Designing a minibinder for a Marinomonas nucleoside-diphosphate sugar epimerase/dehydratase

Target sequence: MSIFRFVKYVITKTKMAHTHSSKKIIVNGVDYPSFNLASELQRSGDYDIIAFIDEEPWSNKTELLGATLHYPSDISALIYRYDVDAVITFDQTPPFFSAPLLKEINDTKASLVSLNKDDTLKKHLNAITSKLTQDSG

Starting binder: PDYREDVRELRRAALETIREAEREGAPRAVIERLRRHRERLGEAYEAYVRSGGGPEEEEALFEAAFNVFYAREKLRNAIEEARARR

Computed backbone of the complex, before any changes:
């Protein structure tokens, strides 16, 4: 699906419906690769995007794919509040986690999934589903 | 696929937001970021057309469009903040 159809959907604030229990995800980053990955995860129906993380100002009223934007400092509280299953990040790509924040995340039940930014979208999806799929086993 | 009207509309909306931001005194850095992304979207579109719809150029066009969209959302929030301070 082209990004332009998505732009119209986001402007209308239309949220995709969930049909069954979903793994809850925070996406660390708001560049196009992060958005595209989140869009495909959501489209599968198996994932609920709880939040996107952006460290820059003026994000607090923006929504992407029905999820709100938050600062990195909010991640631990979001994990607790929404029972987040995973935090997805691209290695060597901001926002970077400080050592204290990384410790906070690692102290929660959520998995930290670090992806190589140079891998394909298909590889990213496979890595996430392999790590988080509960029904295969 | 033909993205000409979609690109034209997005670039027009971005320019309109830039002009509103200048009138309202939004931060210059935020304005210039959207202006630069708008320029790059135009360049990405032309590259897509020259390639005859190449898949790499299509992906780059989509990325450029997303960058305009998101930078515009930030500038709109900055405009609201500037108005609230008056």
């Amino acid at each position: 699906m082209s990004i332009f159809r998505f732009v119209k959907y986001v402007i209308t604030k239309t949220k995709m419906a969930h049909t069954h229990s979903s793994k809850k995800i925070i996406v660390n980053g708001v560049d196009y690769p992060s958005f595209n990955l989140a869009s495909e995860l959501q489209r599968s129906g198996d994932y609920d995007i709880i939040a996107f993380i952006d460290e820059e100002p003026w994000s607090n009223k923006t929504e992407l794919l029905g999820a709100t934007l938050h600062y990195p400092s909010d991640i631990s509280a979001l994990i607790y509040r929404y029972d987040v299953d995973a935090v997805i990040t691209f290695d060597q790509t901001p926002p970077f986690f400080s050592a204290p924040l990384l410790k906070e995340i690692n102290d929660t039940k959520a998995s930290l999934v670090s992806l190589n930014k140079d891998d394909t979208l298909k590889k990213h999806l496979n890595a996430i589903t392999s790590k988080l799929t509960q029904d295969s086993g | 696929p033909d993205y000409r009207e979609d690109v034209r509309e997005l670039r027009r909306a971005a320019l309109e937001t830039i002009r509103e931001a200048e009138r309202e005194g939004a931060p210059r850095a935020v304005i210039e970021r959207l202006r630069r992304h708008r320029e790059r979207l135009g360049e990405a579109y032309e590259a897509y057309v020259r390639s005859g719809g190449g898949p790499e150029e299509e992906e780059a066009l989509f990325e450029a469009a997303f960058n305009v969209f998101y930078a515009r959302e930030k500038l709109r929030n900055a405009i609201e903040e500037a108005r609230a301070r008056r």

Every structure and outcome here is a computed prediction, with nothing measured in a lab.

1. What do Glu9Asp, Tyr70Gln and Lys74Glu do to the starting binder? Result: Predicted affinity falls sharply, and the starting design remains the current lead. Binder Glu9 only grazes target Lys8, but Tyr70 hydrogen-bonds to target Asp54 and Ser59, and Lys74 forms salt bridges with target Asp54 and Glu56. A glutamate facing those acids is probably repelled, though this candidate cannot be placed reliably and no mutation is isolated.

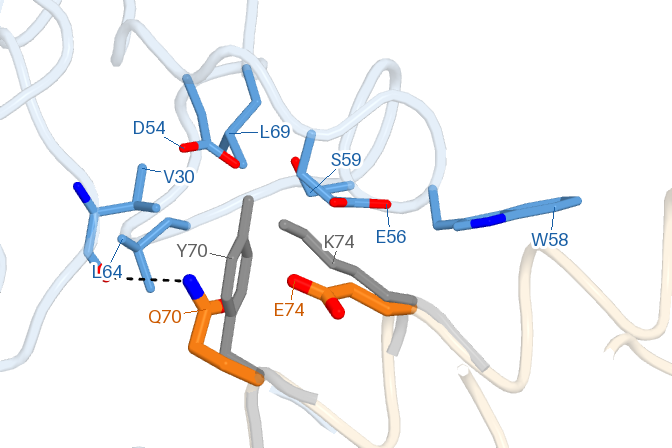
Lys74Glu and Tyr70Gln, with old side chains in gray, new ones in orange and target residues, including Asp54, Glu56 and Ser59, in blue. Dashes in these pictures mark polar contacts in a single prediction; the text goes by what most predictions agree on, which may be fewer bonds.

2. How does Tyr70Leu, in helix 3, fare? Result: Computed binding goes up, and this candidate becomes the current lead. Leucine gives up the hydrogen bonds to target Asp54 and Ser59 but still rests against target Val30, while binder Glu59 gains contact with target Tyr32 and binder Phe69 with target Ile11. A compact hydrophobic side chain may let the helix settle better.

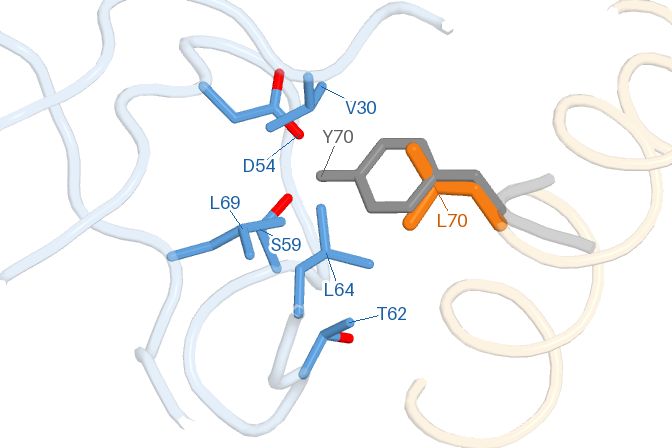
Tyr70Leu beside target Val30, Asp54 and Ser59.

3. What follows from Asp6Ala, in helix 1? Result: Predicted affinity is about the same, and the mutation is not kept. Aspartate lies against target Phe4 and pairs with target Arg5, whereas alanine touches target Ile3 and Phe6. The new nonpolar contacts may offset the lost salt bridge.

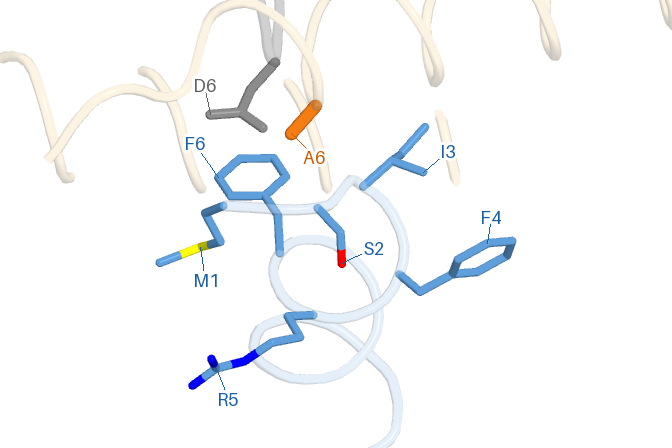
Asp6Ala with target Ile3, Phe4, Arg5 and Phe6.

4. What happens with Asp6Thr, Leu61Ile and Glu63Trp together? Result: This candidate is much less likely to bind, by the model. Binder position 6 trades target Phe4 and Arg5 for Phe6, and position 61 loses target Phe4. The new tryptophan spans target Tyr32 and Pro33, while binder Glu59 loses that tyrosine. Any of these changes could contribute.

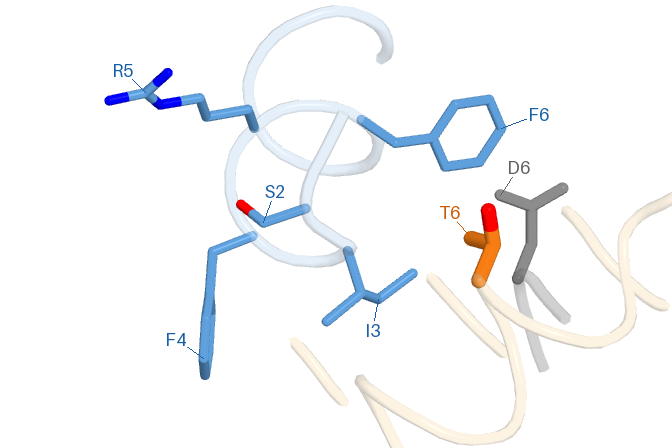
Asp6Thr near target Phe4, Arg5 and Phe6.

5. How do Leu10Trp, Ala65Val and Glu73Gln compare with the current lead? Result: Predicted affinity rises, and all three are carried forward. Binder Leu10 and Ala65 both contact target Phe4; now Trp10 meets target Val7, and Val65 meets target Ile3 and Phe6. Binder Phe66 adds target Phe6 and Val10, while position 73 still only brushes target Thr62. Larger hydrophobic residues seem to fit the target's N-terminal helix better, though no single mutation can be credited.

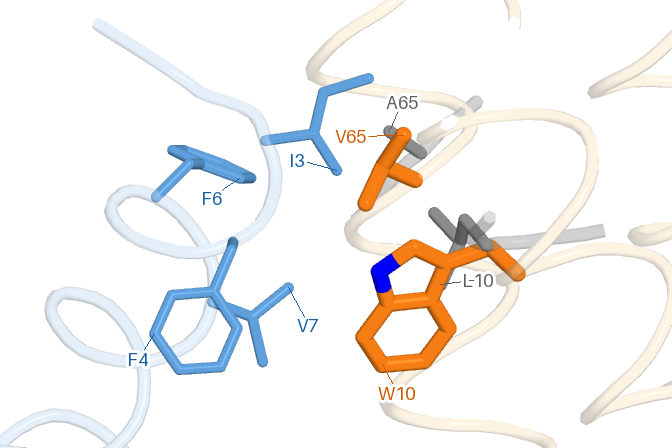
Ala65Val and Leu10Trp with target Ile3, Phe4, Phe6 and Val7.

6. What does Leu70Asp do? Result: Computed binding goes down steeply, so leucine stays. Leucine sits against target Val30, which aspartate hardly reaches, and binder residues 62, 65 and 66 all lose target Phe6. A charge is probably costly beside this nonpolar spot.

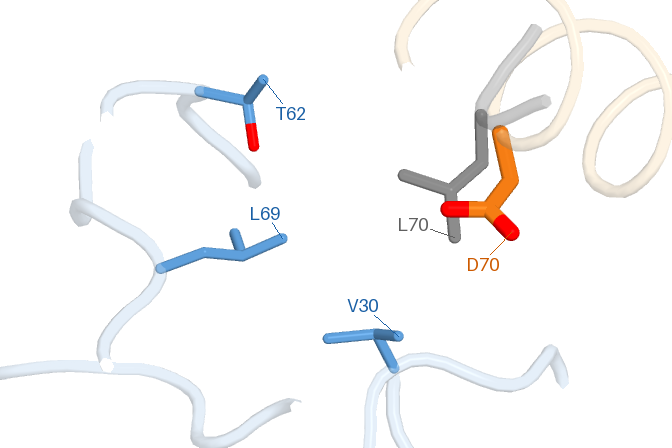
Leu70Asp near target Val30, Thr62 and Leu69.

7. What is the effect of Ala78Val, late in helix 3? Result: The candidate is expected to be a weaker binder. Both side chains touch target Trp58, but farther along the interface binder Phe66 loses target Val10 and binder Phe69 loses target Val7. Valine branches close to the backbone and suits helices less well than alanine, which may disturb the fit.

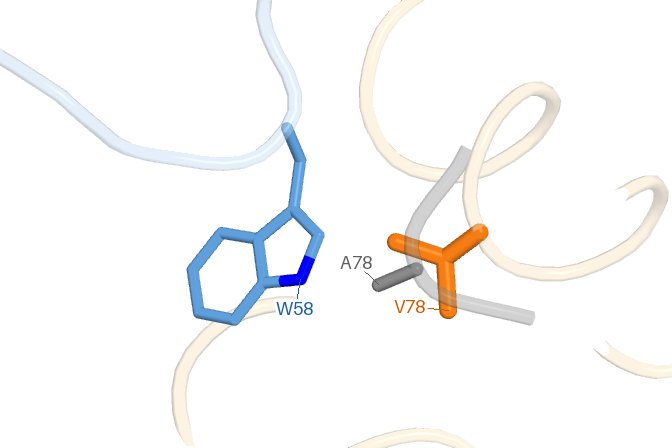
Ala78Val beside target Trp58.

8. What comes of combining Tyr3Phe, Glu59Ser and Glu63Val? Result: Predicted affinity is far lower. Binder loop residue 3 moves from target Ile3 to Phe4. Serine at 59 loses the glutamate's hydrogen bond and packing with target Tyr32, although Val63 still touches that ring. A looser hold on the tyrosine is a plausible cause, but the mutations are not tested separately.

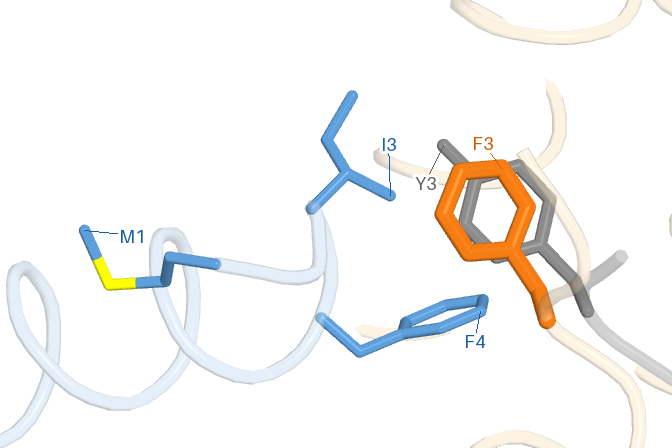
Tyr3Phe with target Met1, Ile3 and Phe4.

9. How does the binder respond to Asp6Val, Phe66Ile and Asn77Phe? Result: By the model, it is far less likely to bind. In the current lead, Asp6 hydrogen-bonds to the backbone of target Ile3, and Phe66 nestles among target residues including Phe6, Val10 and Phe35. Binder Asn77 hydrogen-bonds to target Thr62 and the backbone of target Trp58 and Asn60, which a phenylalanine side chain cannot do. No dependable arrangement emerges for this candidate, so its contacts are unknown.

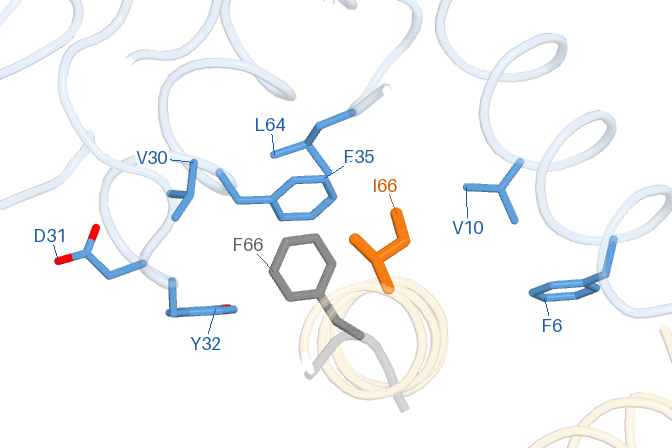
Phe66Ile among target Phe6, Val10, Tyr32 and Phe35.

10. What about Asp6Trp? Result: Computed binding is essentially unchanged, and Asp6 stays. Tryptophan keeps contact with target Ile3 but lacks the backbone hydrogen bond. Among nearby changes, binder Trp10 loses target Val7 and binder Phe62 swaps target Phe6 for Tyr32. Position 6 appears to tolerate very different sizes.

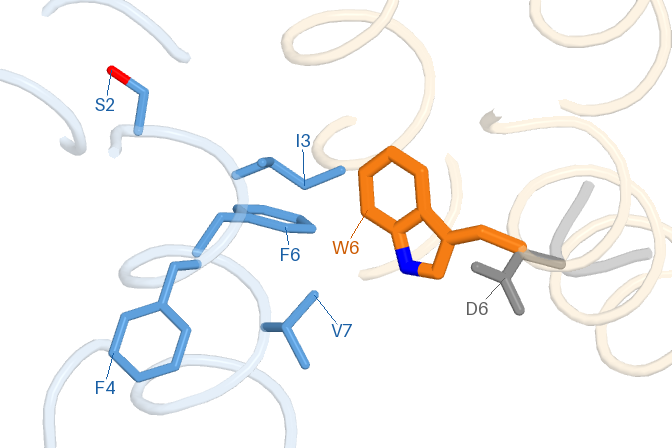
Asp6Trp near target Ile3, Phe4 and Val7.

11. Does Tyr48Phe, in helix 2, change anything? Result: Predicted affinity holds level, and the current lead stands. Neither side chain makes a lasting contact with the target, so the hydroxyl presumably matters little to the interface.

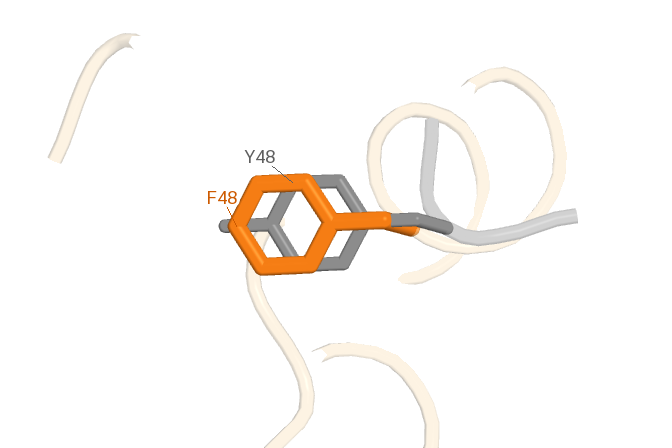
Tyr48Phe, with no target residue close enough to draw.

12. What do Pro27Asp, Phe62Asn and Phe69Val do together? Result: Predicted affinity falls. Binder loop residue 27 keeps target Trp58, and position 62 keeps target Ile3 while exchanging target Phe6 for Tyr32. Binder Phe69 covers target Val7, Val10 and Ile11, whereas valine only skims Val7. Removing both rings probably leaves this hydrophobic helix less well covered, though each mutation's share is unknown.

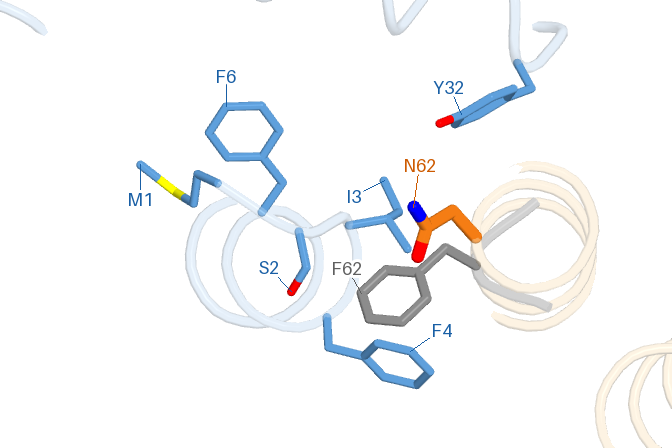
Phe62Asn with target Ile3, Phe6 and Tyr32.

13. How does Phe69Tyr fare? Result: A weaker binder is expected. The ring leaves target Val7, Val10 and Ile11 to lie against target Leu64 and hydrogen-bond to the backbone of target Glu63. The added hydroxyl seems to draw it away from packing that is worth more than the new bond.

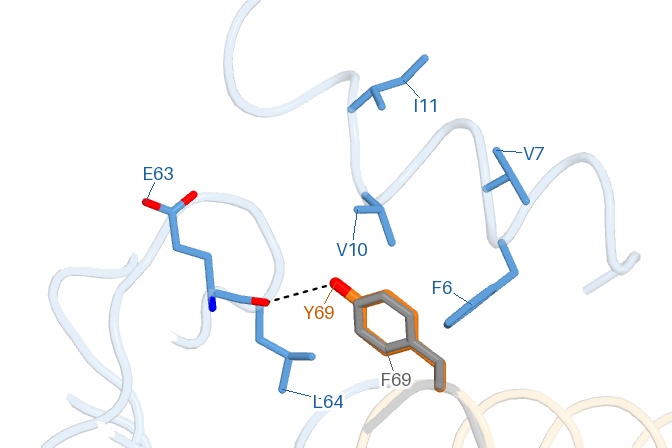
Phe69Tyr among target Val7, Val10, Ile11, Glu63 and Leu64.

14. What happens with Glu63Gln in the binder? Result: Computed binding goes down. Either residue leans on target Tyr32, but neighboring binder Phe62 loses target Ile3 and Phe6. The negative charge may matter, although the contacts at position 63 do not show why.

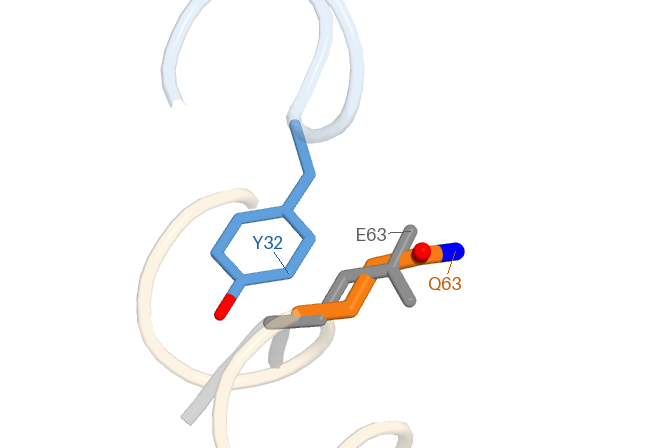
Glu63Gln beside target Tyr32.

15. What does Phe66Ile do on its own? Result: Predicted affinity is much lower. Phenylalanine reaches target Phe6, Val10, Val30, Asp31, Tyr32, Phe35 and Leu64, of which isoleucine retains only Tyr32 and Phe35. The binder shifts on the target, and its Glu59 loses the hydrogen bond to target Tyr32. A shorter, branched side chain apparently cannot fill this pocket.

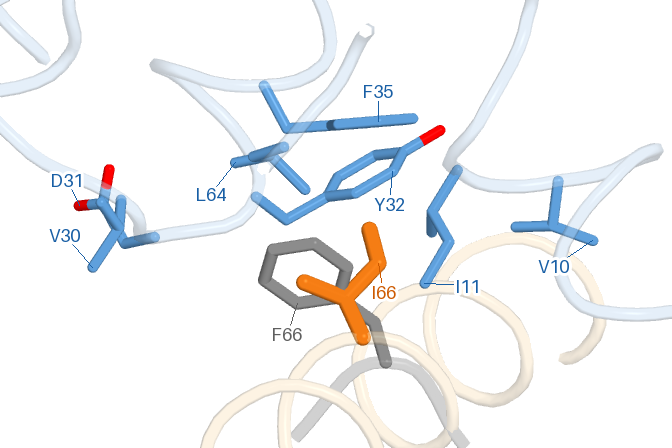
Phe66Ile with target Val30, Tyr32, Phe35 and Leu64.

16. What follows from Trp10Phe, Phe62Leu and Leu70Thr? Result: This candidate is expected to be a much weaker binder. Binder position 10 keeps target Val7 and adds Phe4, but position 62 loses target Phe6 and position 70 loses target Val30. Binder Val65 also parts from target Phe6. These smaller side chains probably thin the hydrophobic packing, with no one mutation shown to be responsible.

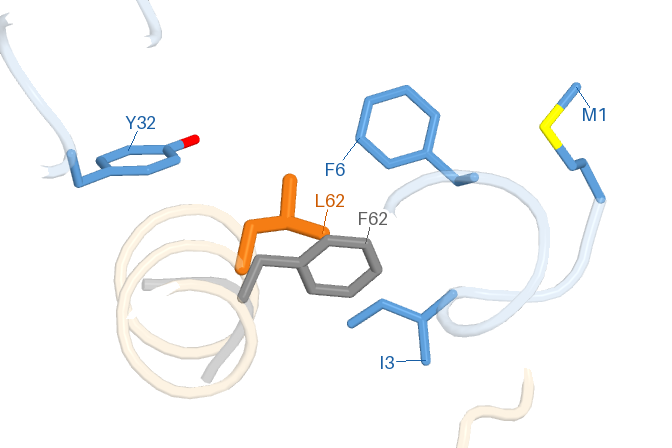
Phe62Leu near target Ile3, Phe6 and Tyr32.

17. What is the effect of Ala78Phe? Result: The candidate is about as likely to bind, by the model, and alanine is retained. Phenylalanine also touches target Trp58, while binder Val30 loses that contact and binder Asn77 loses its bond to target Asn60. Since a large ring is tolerated, valine's earlier setback more likely reflects branching than size.

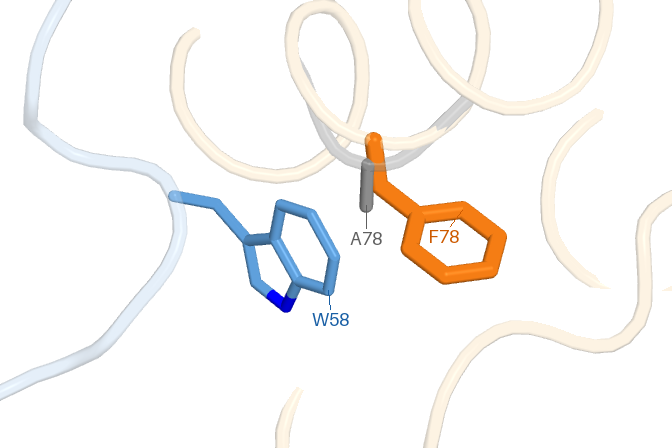
Ala78Phe beside target Trp58.

18. How does Phe66Met compare with the current lead? Result: Predicted affinity falls a long way. Methionine keeps target Phe6, Asp31, Tyr32 and Phe35 but misses Val10, Val30 and Leu64, and binder Glu59 again loses its hydrogen bond. Taken with isoleucine, this suggests that the pocket needs a broad, flat ring as well as hydrophobicity.

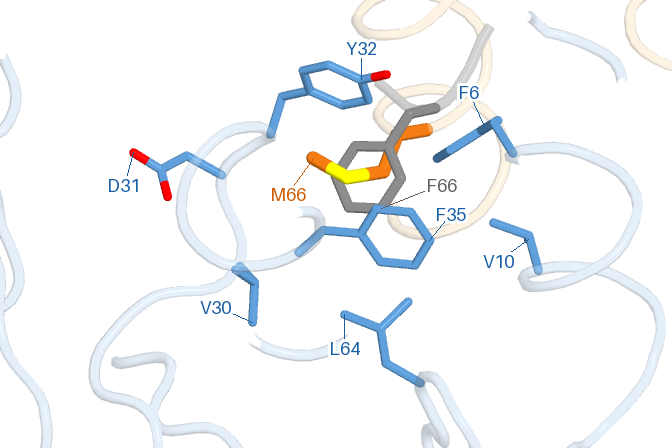
Phe66Met among target Phe6, Val10, Val30, Phe35 and Leu64.

19. What does Glu63Trp do alone? Result: Computed binding goes down sharply. Tryptophan keeps target Tyr32 and adds Pro33, yet binder Asp6, Phe66 and Phe69 lose target Ile3, Val10 and Val7, respectively. As with glutamine, losing the charge may hurt, and the extra bulk may further unseat the binder.

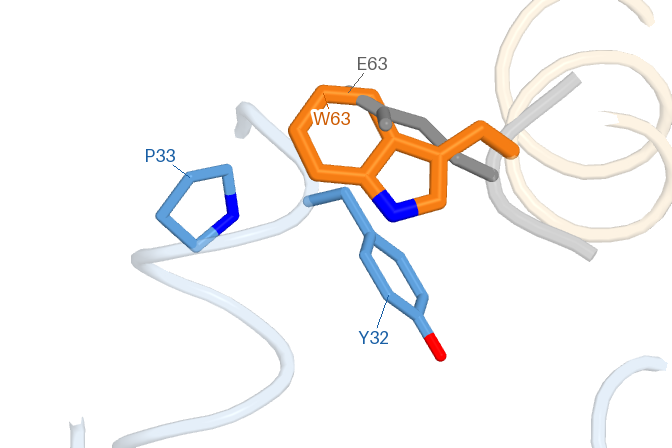
Glu63Trp beside target Tyr32 and Pro33.

The best design overall is candidate 5, which carries Leu10Trp, Ala65Val, Tyr70Leu and Glu73Gln. Its predicted affinity is far higher than that of the starting binder, and its interface is modelled with confidence.

Final binder: PDYREDVREWRRAALETIREAEREGAPRAVIERLRRHRERLGEAYEAYVRSGGGPEEEEALFEAVFNVFLARQKLRNAIEEARARR

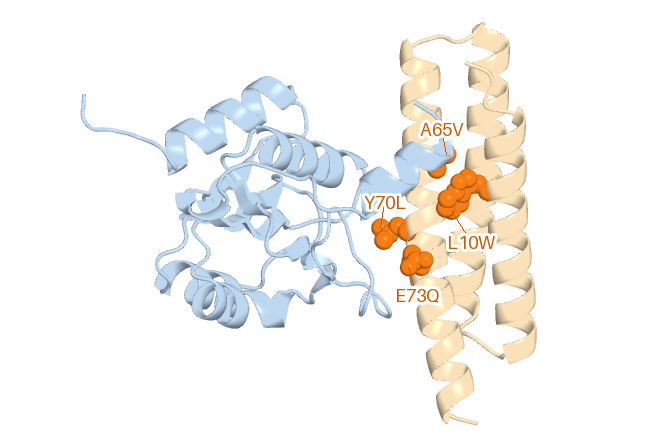
The whole final complex, with the target in pale blue, the binder in pale orange and side chains that differ from the start as orange spheres.

The predictions favor a binder whose helix 3 presents a hydrophobic face centered on Phe66, filling the pocket lined by target Phe6, Val10, Val30, Tyr32, Phe35 and Leu64. Binder Phe62 and Phe69 cover the target's N-terminal helix, helped by Trp10 and Val65, whose benefit is seen only jointly with Gln73. At position 70, nonpolar leucine against target Val30 is preferred to tyrosine or aspartate.

Around this core, the favored design keeps binder Glu59 and Glu63 beside target Tyr32, positive Arg33 and Lys74 facing the acidic patch of target Asp54 and Glu56, and Asn77 and Glu81 hydrogen-bonding at target Trp58. Of these, only Glu63 is tested alone. Binder positions 6, 48 and 78 allow some variation without predicted gain.

The predictions argue against replacing the ring at 66, adding a hydroxyl at 69, placing an acid at 70, removing the charge at 63, putting valine at 78 and, less certainly, reversing the charge at 74. Where a single mutation here adds a hydrogen bond or contact at the expense of packing by binder Phe66 and Phe69, predicted affinity falls.